# Reading the interface of a nanobody designed against an AsnC-family regulator

The target is an AsnC-family transcriptional regulator from Lentibacter, or possibly one domain of it.

Target sequence: MSDCVFVQLRCKPGTTYKVAEALLLKELHSELYSTSGEWDLLLKVYVPKGEDVGKFVNERLLDVVGIERSLTTLTFKAF

Starting nanobody, numbered sequentially rather than by an antibody scheme: EVQLVESGGGLVQAGGSLRLSCVASGITIEDRSLAWYRQPPGNERDWVATITNDGTYYADSVKGRFTVSRDNAKNTLYLQMNSLEPEDTATYYCWDRYDDIWGQGTLVTVSS

Predicted structure:
Amino acid sequence: MSDCVFVQLRCKPGTTYKVAEALLLKELHSELYSTSGEWDLLLKVYVPKGEDVGKFVNERLLDVVGIERSLTTLTFKAF
Amino acid sequence: EVQLVESGGGLVQAGGSLRLSCVASGITIEDRSLAWYRQPPGNERDWVATITNDGTYYADSVKGRFTVSRDNAKNTLYLQMNSLEPEDTATYYCWDRYDDIWGQGTLVTVSS
């Protein structure tokens, strides 16, 4: 069973939709939303069992132009 | 004008060490996602290491041997390369993910 994590991205102004489009090619997220506030995008990500979460996420973000910051939030239990 | 300038490349024997520098101008590197890539002779450009706001990340082939770091006061990204192998021979580039800016590259040659 895959682990679920959430990734928030802050993007260079004006690039949020371009970043979102690039992410479609990365096979990273199951869901992707634009959000208000400090962060621009929210990704729901299922990490394959046994994979390093940080490695899995960051390998797929490495070359996506426009990303300023990322924050990965681990989860423990779904209710 | 945004520029990234690499230096510190050269000829080194296997098992040796080099430290590469990437000096940035026109941007502030603090809190930026910056990366090192390398292009071996006759091959594609390969990812080496990335530094972000929350950590450092390495390709499996260099993990434990290479360290990426930055000096915000000097606006400089570093790559410390230890235990060099002939397979590490390449032109090394720094890259700014935010603006998609590449440096000109610095050649590292590792002899056996």

Every structure and binding effect described here comes from prediction, and none has been measured.

## Design 1: D31G and N53G

Swapping in D31G and N53G gives a nanobody predicted to bind more loosely than the starting sequence. In that parent, CDR1 Asp31 forms a salt bridge with the target's Arg69, and CDR2 Asn53 rests against the same arginine. With both side chains gone, the variant cannot be placed reliably. Lost contact with Arg69 or added loop flexibility could be responsible, and neither swap can be blamed individually.

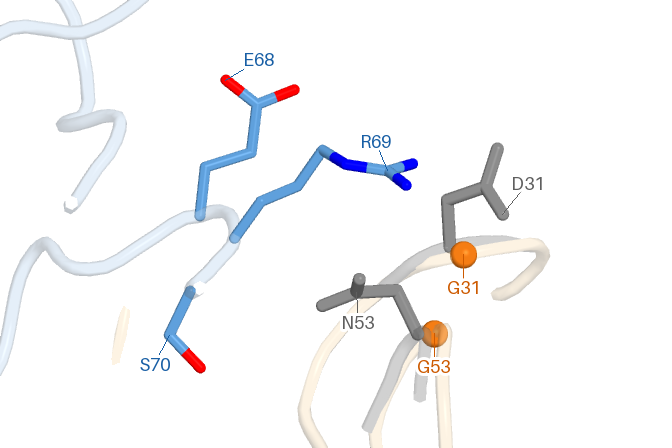
D31G and N53G are overlaid on the parent's pose near target Glu68, Arg69 and Ser70, with old side chains gray, new ones orange and target residues blue. Only one of the repeated predictions is pictured each time, with dashes for its possible hydrogen bonds; some don't hold up in repeat predictions, and the text doesn't count them.

## Design 2: Y57D

The binder with Y57D is a weaker predicted hit than the parent sequence. Tyr57 in CDR2 lies against Asn58 of a target helix and hydrogen-bonds to it, whereas the aspartate variant has no dependable bound structure. Aspartate can accept hydrogen bonds, but it probably lacks the reach and broad surface that the ring offers this helix.

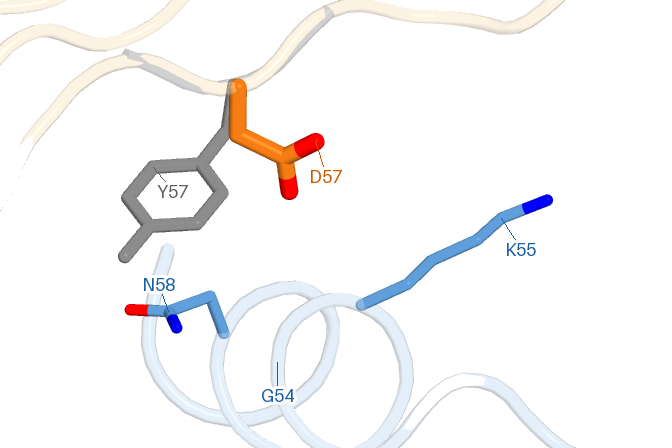
Y57D is superimposed on the parent's pose beside target Gly54, Lys55 and Asn58.

## Design 3: R32Y and Y98T

The R32Y and Y98T variant is thought to be better able to bind the target, and it becomes the parent sequence. In CDR1, Arg32 has no steady contact, and Tyr32 only grazes the target's Glu68.

More happens in CDR3. Tyr98 sits against target Lys12 and Glu68. Thr98 keeps those contacts, adds packing with Ile67, and hydrogen-bonds to the Ile67 backbone, while its own backbone pairs with that of Gly66. A small, branched side chain may let the two main chains approach more closely. That makes Y98T the likelier contributor, although it is not tested alone.

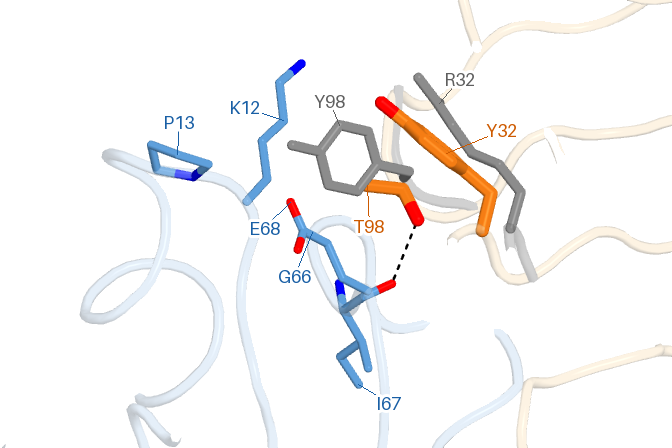
Y98T and R32Y are shown with target Lys12, Pro13, Gly66, Ile67 and Glu68.

## Design 4: T50L

Introducing T50L is expected to leave binding about where it is, so the parent sequence stays. Thr50 in CDR2 skims Asn58 and Leu62 on the target helix, while leucine makes proper hydrophobic contact with Leu62. Elsewhere, the nanobody's Ser33 gains a hydrogen bond to the backbone of target Glu68, but Asp31 loses its salt bridge to Arg69. These gains and losses may cancel.

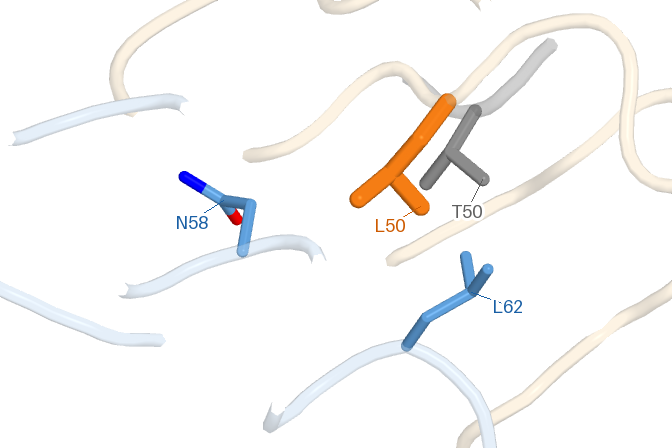
T50L is shown beside target Asn58 and Leu62.

## Design 5: Y32V and R97L

Incorporating Y32V and R97L is predicted to reduce affinity sharply, and no trustworthy complex emerges. Tyr32 has only its light touch on target Glu68 to lose. Arg97 in CDR3 does much more: it hydrogen-bonds to the backbone of target Leu61, lies along Val64 and Ile67, and pairs main chains with Gly66.

Leucine can mimic arginine's greasy stem but not its hydrogen-bonding tip. I would suspect R97L, though the swaps are not separated.

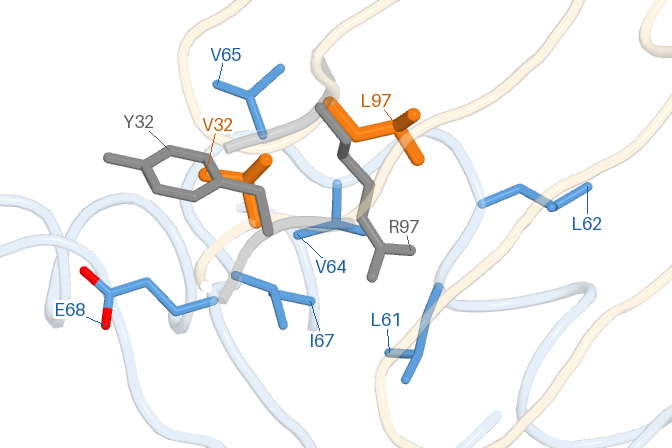
R97L and Y32V are laid onto the parent's pose near target Leu61, Leu62, Val64, Val65, Ile67 and Glu68.

## Design 6: N53Q and R97Y

Against the parent sequence, N53Q and R97Y are predicted to make a far poorer binder, with an uncertain placement on the target. The parent's Asn53 touches target Arg69 and now also hydrogen-bonds to the Ser70 backbone. Glutamine carries the same amide one carbon farther out, which could spoil that geometry. A rigid tyrosine may likewise be unable to follow Arg97's path to the Leu61 backbone. Either or both could explain the loss.

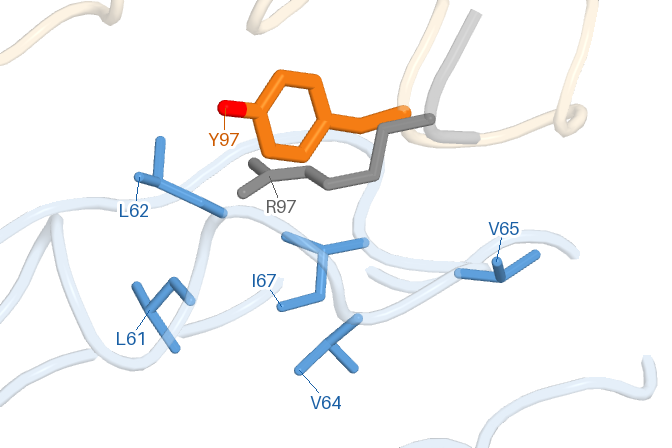
R97Y is shown among target Leu61, Leu62, Val64, Val65 and Ile67.

## Design 7: D54E

D54E gets flagged as probably much tighter than the parent sequence, and it is carried forward. Asp54 in CDR2 only just reaches the target's Ser70. Glu54 extends along the strand, contacting Ser70, Leu71 and Thr72, and hydrogen-bonds to Ser70, Thr72 and the Thr72 backbone.

The charge is unchanged, so reach is the likely explanation. An extra methylene brings the carboxylate to donors that aspartate falls short of, which shows how much a conservative swap can matter.

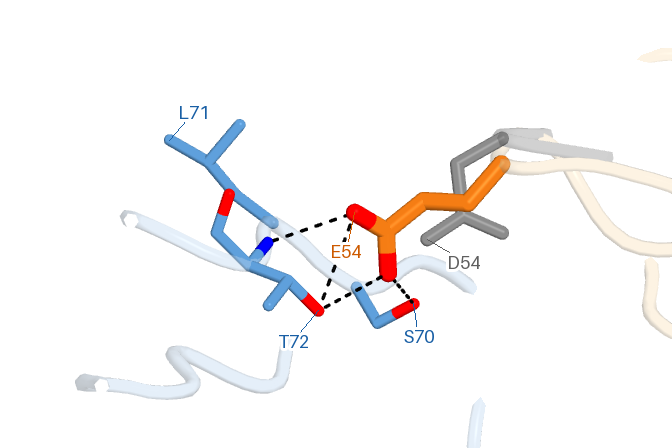
D54E is shown alongside target Ser70, Leu71 and Thr72.

## Design 8: S33G

The binder with S33G is modelled as a comparable hit, and the parent sequence is retained. Ser33 in CDR1 brushes target Ile67 and Glu68, while glycine keeps just the faint Glu68 contact. The serine side chain appears to contribute little here.

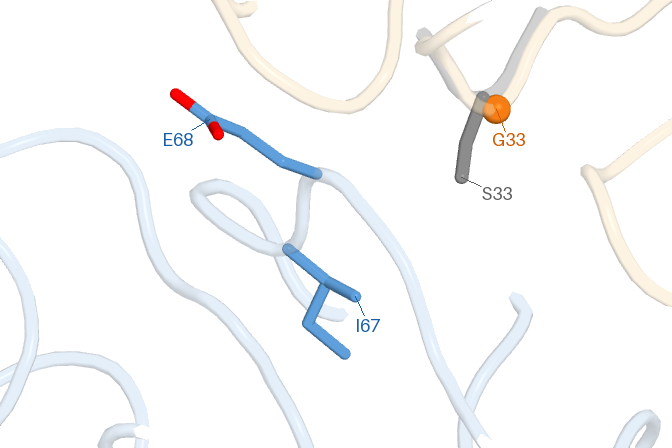
S33G is shown next to target Ile67 and Glu68.

## Design 9: D31R and S33Y

The D31R and S33Y variant is thought to be less able to bind the target. Tyr33 gains plenty over serine, lying across target Ile67, Glu68 and Arg69 and hydrogen-bonding to Ser70 and its backbone. The nanobody's Arg97 also picks up a bond to the Leu62 backbone.

However, Arg31 gives up the salt bridge to target Arg69 and only skirts that residue and Glu68. Placing like charges together may outweigh the gains, or the tyrosine may carry a hidden cost. More contacts do not guarantee a better prediction.

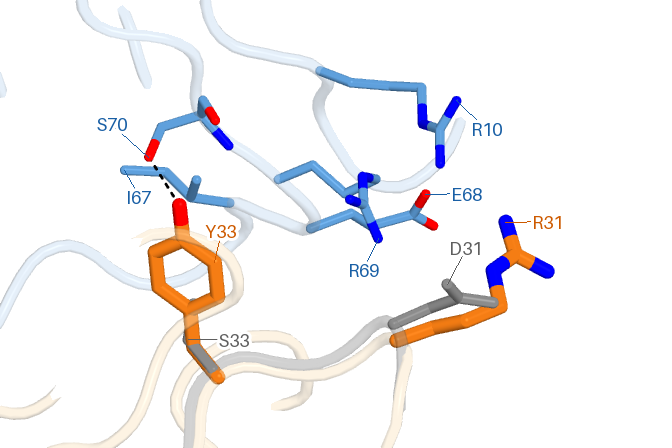
S33Y and D31R are shown with target Arg10, Ile67, Glu68, Arg69 and Ser70.

## Design 10: S33G and D100N

Introducing S33G and D100N is expected to leave binding intact without improving it, so neither is adopted here. Gly33 remains at the fringe of target Ile67 and Glu68, and the nanobody's Asp31 gains a salt bridge with target Arg10. In CDR3, Asn100 leans on Val65 just as Asp100 does. That contact seems to need no charge, as you would expect with a valine partner.

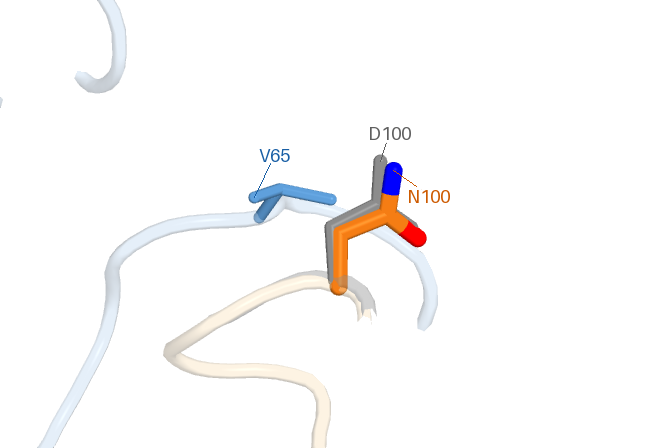
D100N is shown against target Val65.

## Design 11: Y32N and E54K

Incorporating Y32N and E54K is computed to reduce affinity severely, leaving the binding mode unresolved. Tyr32 is marginal at target Glu68, whereas Glu54 is closely engaged with Ser70, Leu71 and Thr72. Lysine is long enough, but its ammonium group cannot accept hydrogen bonds as the carboxylate does. E54K is therefore the more plausible cause, although Y32N is not ruled out.

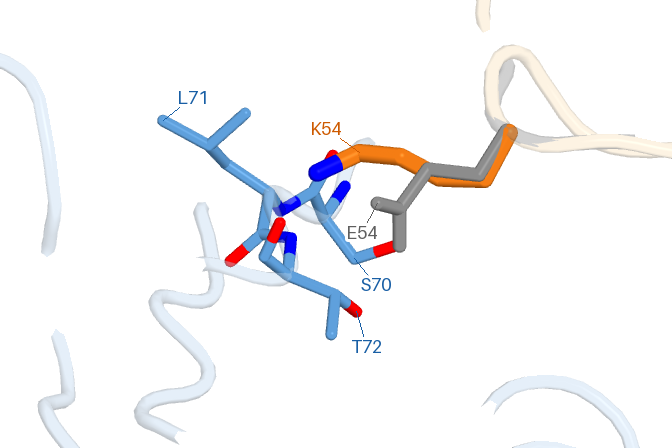
E54K is overlaid on the parent's pose by target Ser70, Leu71 and Thr72.

## Design 12: Y57G

Against the parent sequence, Y57G is predicted to leave a much poorer binder. Tyr57 here covers Gly54 and Asn58 on the target helix, and without its side chain no convincing complex is found. A glycine in a helix leaves a flat patch that an aromatic ring can lie on. Together with Y57D, this suggests that the ring's surface matters.

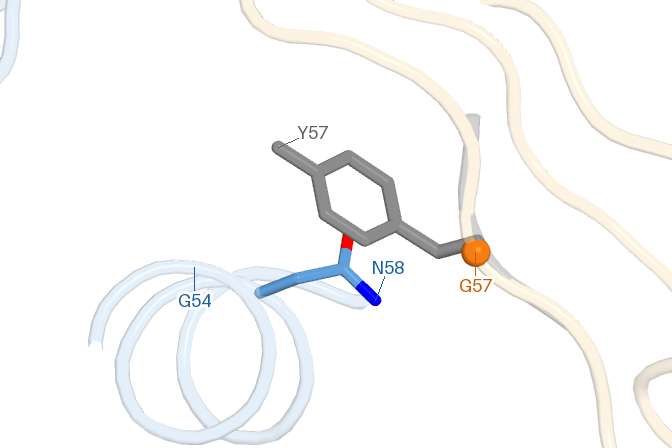
Y57G is placed on the parent's pose beside target Gly54 and Asn58.

## Design 13: Y57N, R97K and D99R

The combination of Y57N, R97K and D99R is flagged as probably far looser than the parent sequence, with no reliable docking arrangement. Asn57 lacks the ring that covers target Gly54 and Asn58. Lys97 keeps the charge but loses the guanidinium group that suits bonding to the Leu61 backbone. In CDR3, Arg99 puts a positive charge where Asp99 forms a salt bridge with target Lys12. Each could hurt, and their shares are unknown.

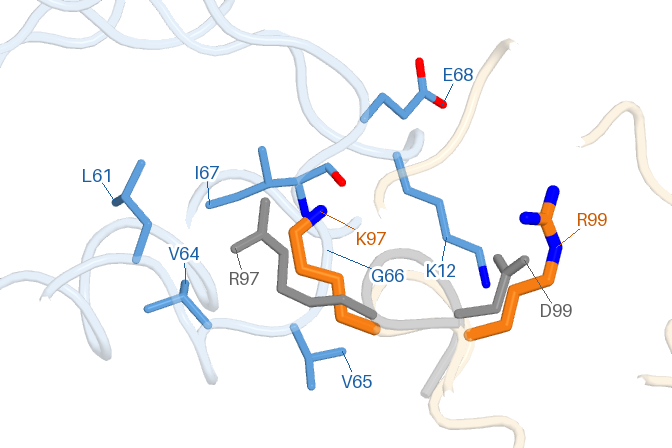
R97K and D99R are superimposed on the parent's pose near target Lys12, Leu61, Val64, Val65, Gly66, Ile67 and Glu68.

## Design 14: Y32R, S33G and T50L

The binder with Y32R, S33G and T50L is a stronger predicted hit and takes over as the parent sequence. Position 32 returns to its original arginine, and both it and Gly33 only graze target Glu68. Leu50 replaces threonine's glancing contacts with packing against Leu62.

Elsewhere, the nanobody's Asp31 settles against target Arg69, Asp99 settles against Lys12, and Tyr57 regains its hydrogen bond to Asn58, though Thr98 stops packing with Ile67. S33G and T50L each looked neutral alone, the latter in an earlier background. The gain may reflect a small collective adjustment and cannot be assigned to one swap.

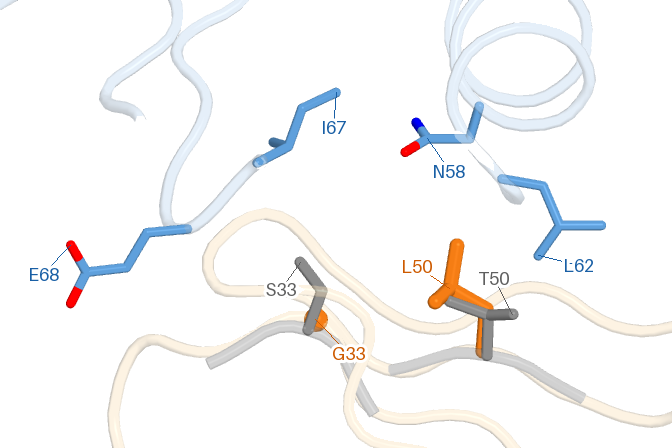
T50L and S33G are shown with target Asn58, Leu62, Ile67 and Glu68.

## Design 15: N53D, E54D and T98Y

The N53D, E54D and T98Y variant is thought to be much less able to bind the target. Asp53 gains a salt bridge with target Arg69 but loses asparagine's bond to the Ser70 backbone. Asp54 gives up glutamate's network along the strand and merely brushes Asn58 and Ser70. Tyr98 still touches Lys12 and Glu68 but lacks threonine's bonds to the Gly66 and Ile67 backbone. The nanobody's Asp31 and Asp99 also lose their packing with Arg69 and Lys12.

The new salt bridge apparently cannot make up for these losses. Design 7 suggests that E54D accounts for a good part of the drop.

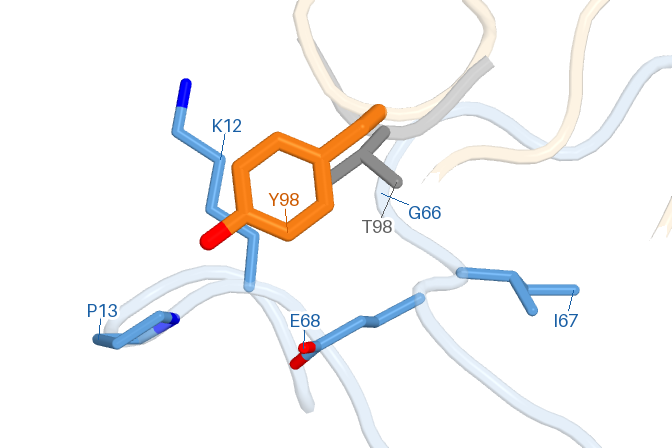
T98Y is shown with target Lys12, Pro13, Gly66, Ile67 and Glu68.

## Design 16: L50A

Introducing L50A is expected to lower binding. Alanine still touches target Leu62, but with less hydrophobic surface than leucine. The nanobody's Arg97 gains contact with Leu62 and a bond to the Ile67 backbone, while Tyr57 slips off target Gly54. In this background leucine may fill space and help seat CDR2 on the helix, although threonine did about as well in an earlier one.

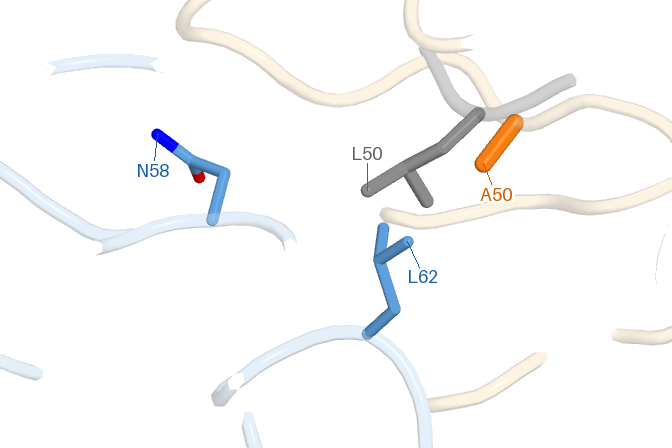
L50A is shown beside target Asn58 and Leu62.

## Design 17: N53W

Incorporating N53W is predicted to reduce affinity. Tryptophan keeps the contact with target Arg69 and reaches Leu71, and the nanobody's Asp31 gains a salt bridge to Arg10. But Asn53's bond to the Ser70 backbone disappears, and neighboring Glu54 loses hydrogen bonds to Ser70 and Thr72. The bulky ring probably disturbs the polar fit along this strand.

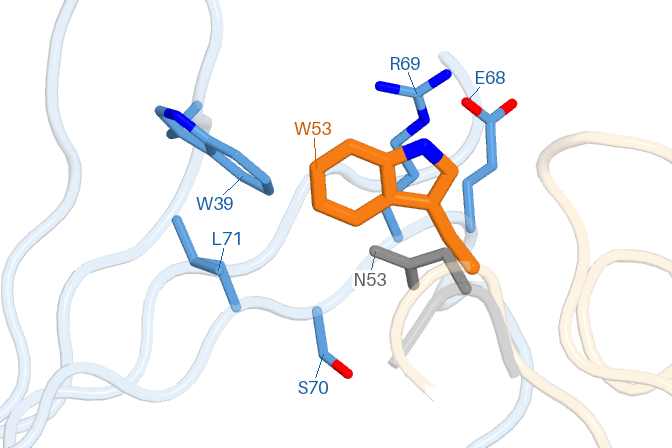
N53W is shown with target Trp39, Glu68, Arg69, Ser70 and Leu71.

## What this target wants from a binder

The best sequence is design 14, which differs from the start by S33G, T50L, D54E and Y98T. It is predicted to bind far better than the start, with a confidently modelled interface.

Final sequence: EVQLVESGGGLVQAGGSLRLSCVASGITIEDRGLAWYRQPPGNERDWVALITNEGTYYADSVKGRFTVSRDNAKNTLYLQMNSLEPEDTATYYCWDRTDDIWGQGTLVTVSS

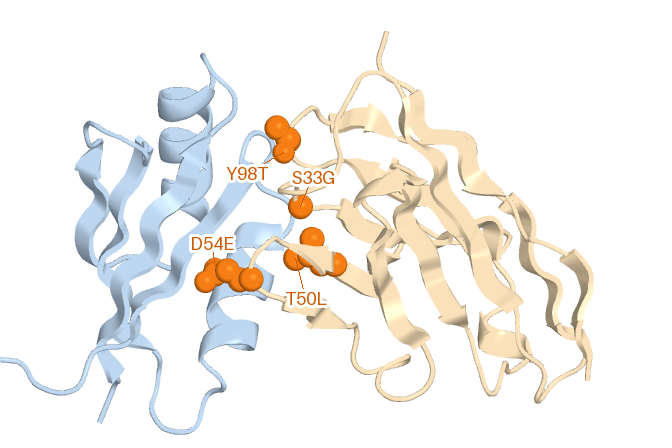
The whole final complex has the target in pale blue and the nanobody in pale orange, with side chains that differ from the start as orange spheres.

Along the target's strand, the predictions favor precisely sized polar groups in CDR2. The clearest case is Glu54, which reaches Ser70 and Thr72. Beside it, a compact Asn53 bonds to the Ser70 backbone. On the helix, they favor an aromatic Tyr57 over target Gly54 and Asn58 and, in the final background, Leu50 against Leu62.

In CDR3, they favor Arg97 reaching the Leu61 backbone and a small Thr98 bonding to the Gly66 and Ile67 backbone. Acidic Asp31 and Asp99 complement the target's Arg69 and Lys12. The evidence for all four comes from combined swaps, so it is less certain. The nanobody's Trp47, Asp60 and Trp95 also contact the target, at Leu62, Lys55 and Asp63/Val65 respectively, but are never varied.

Nanobody positions 32, 33 and 100 look more forgiving, accepting arginine or tyrosine, serine or glycine, and aspartate or asparagine respectively. The predictions argue against shortening Glu54 or reversing its charge, removing the ring at 57, replacing Arg97, crowding position 53, shrinking Leu50 to alanine, or pointing positive charges at the target's Arg69 and Lys12.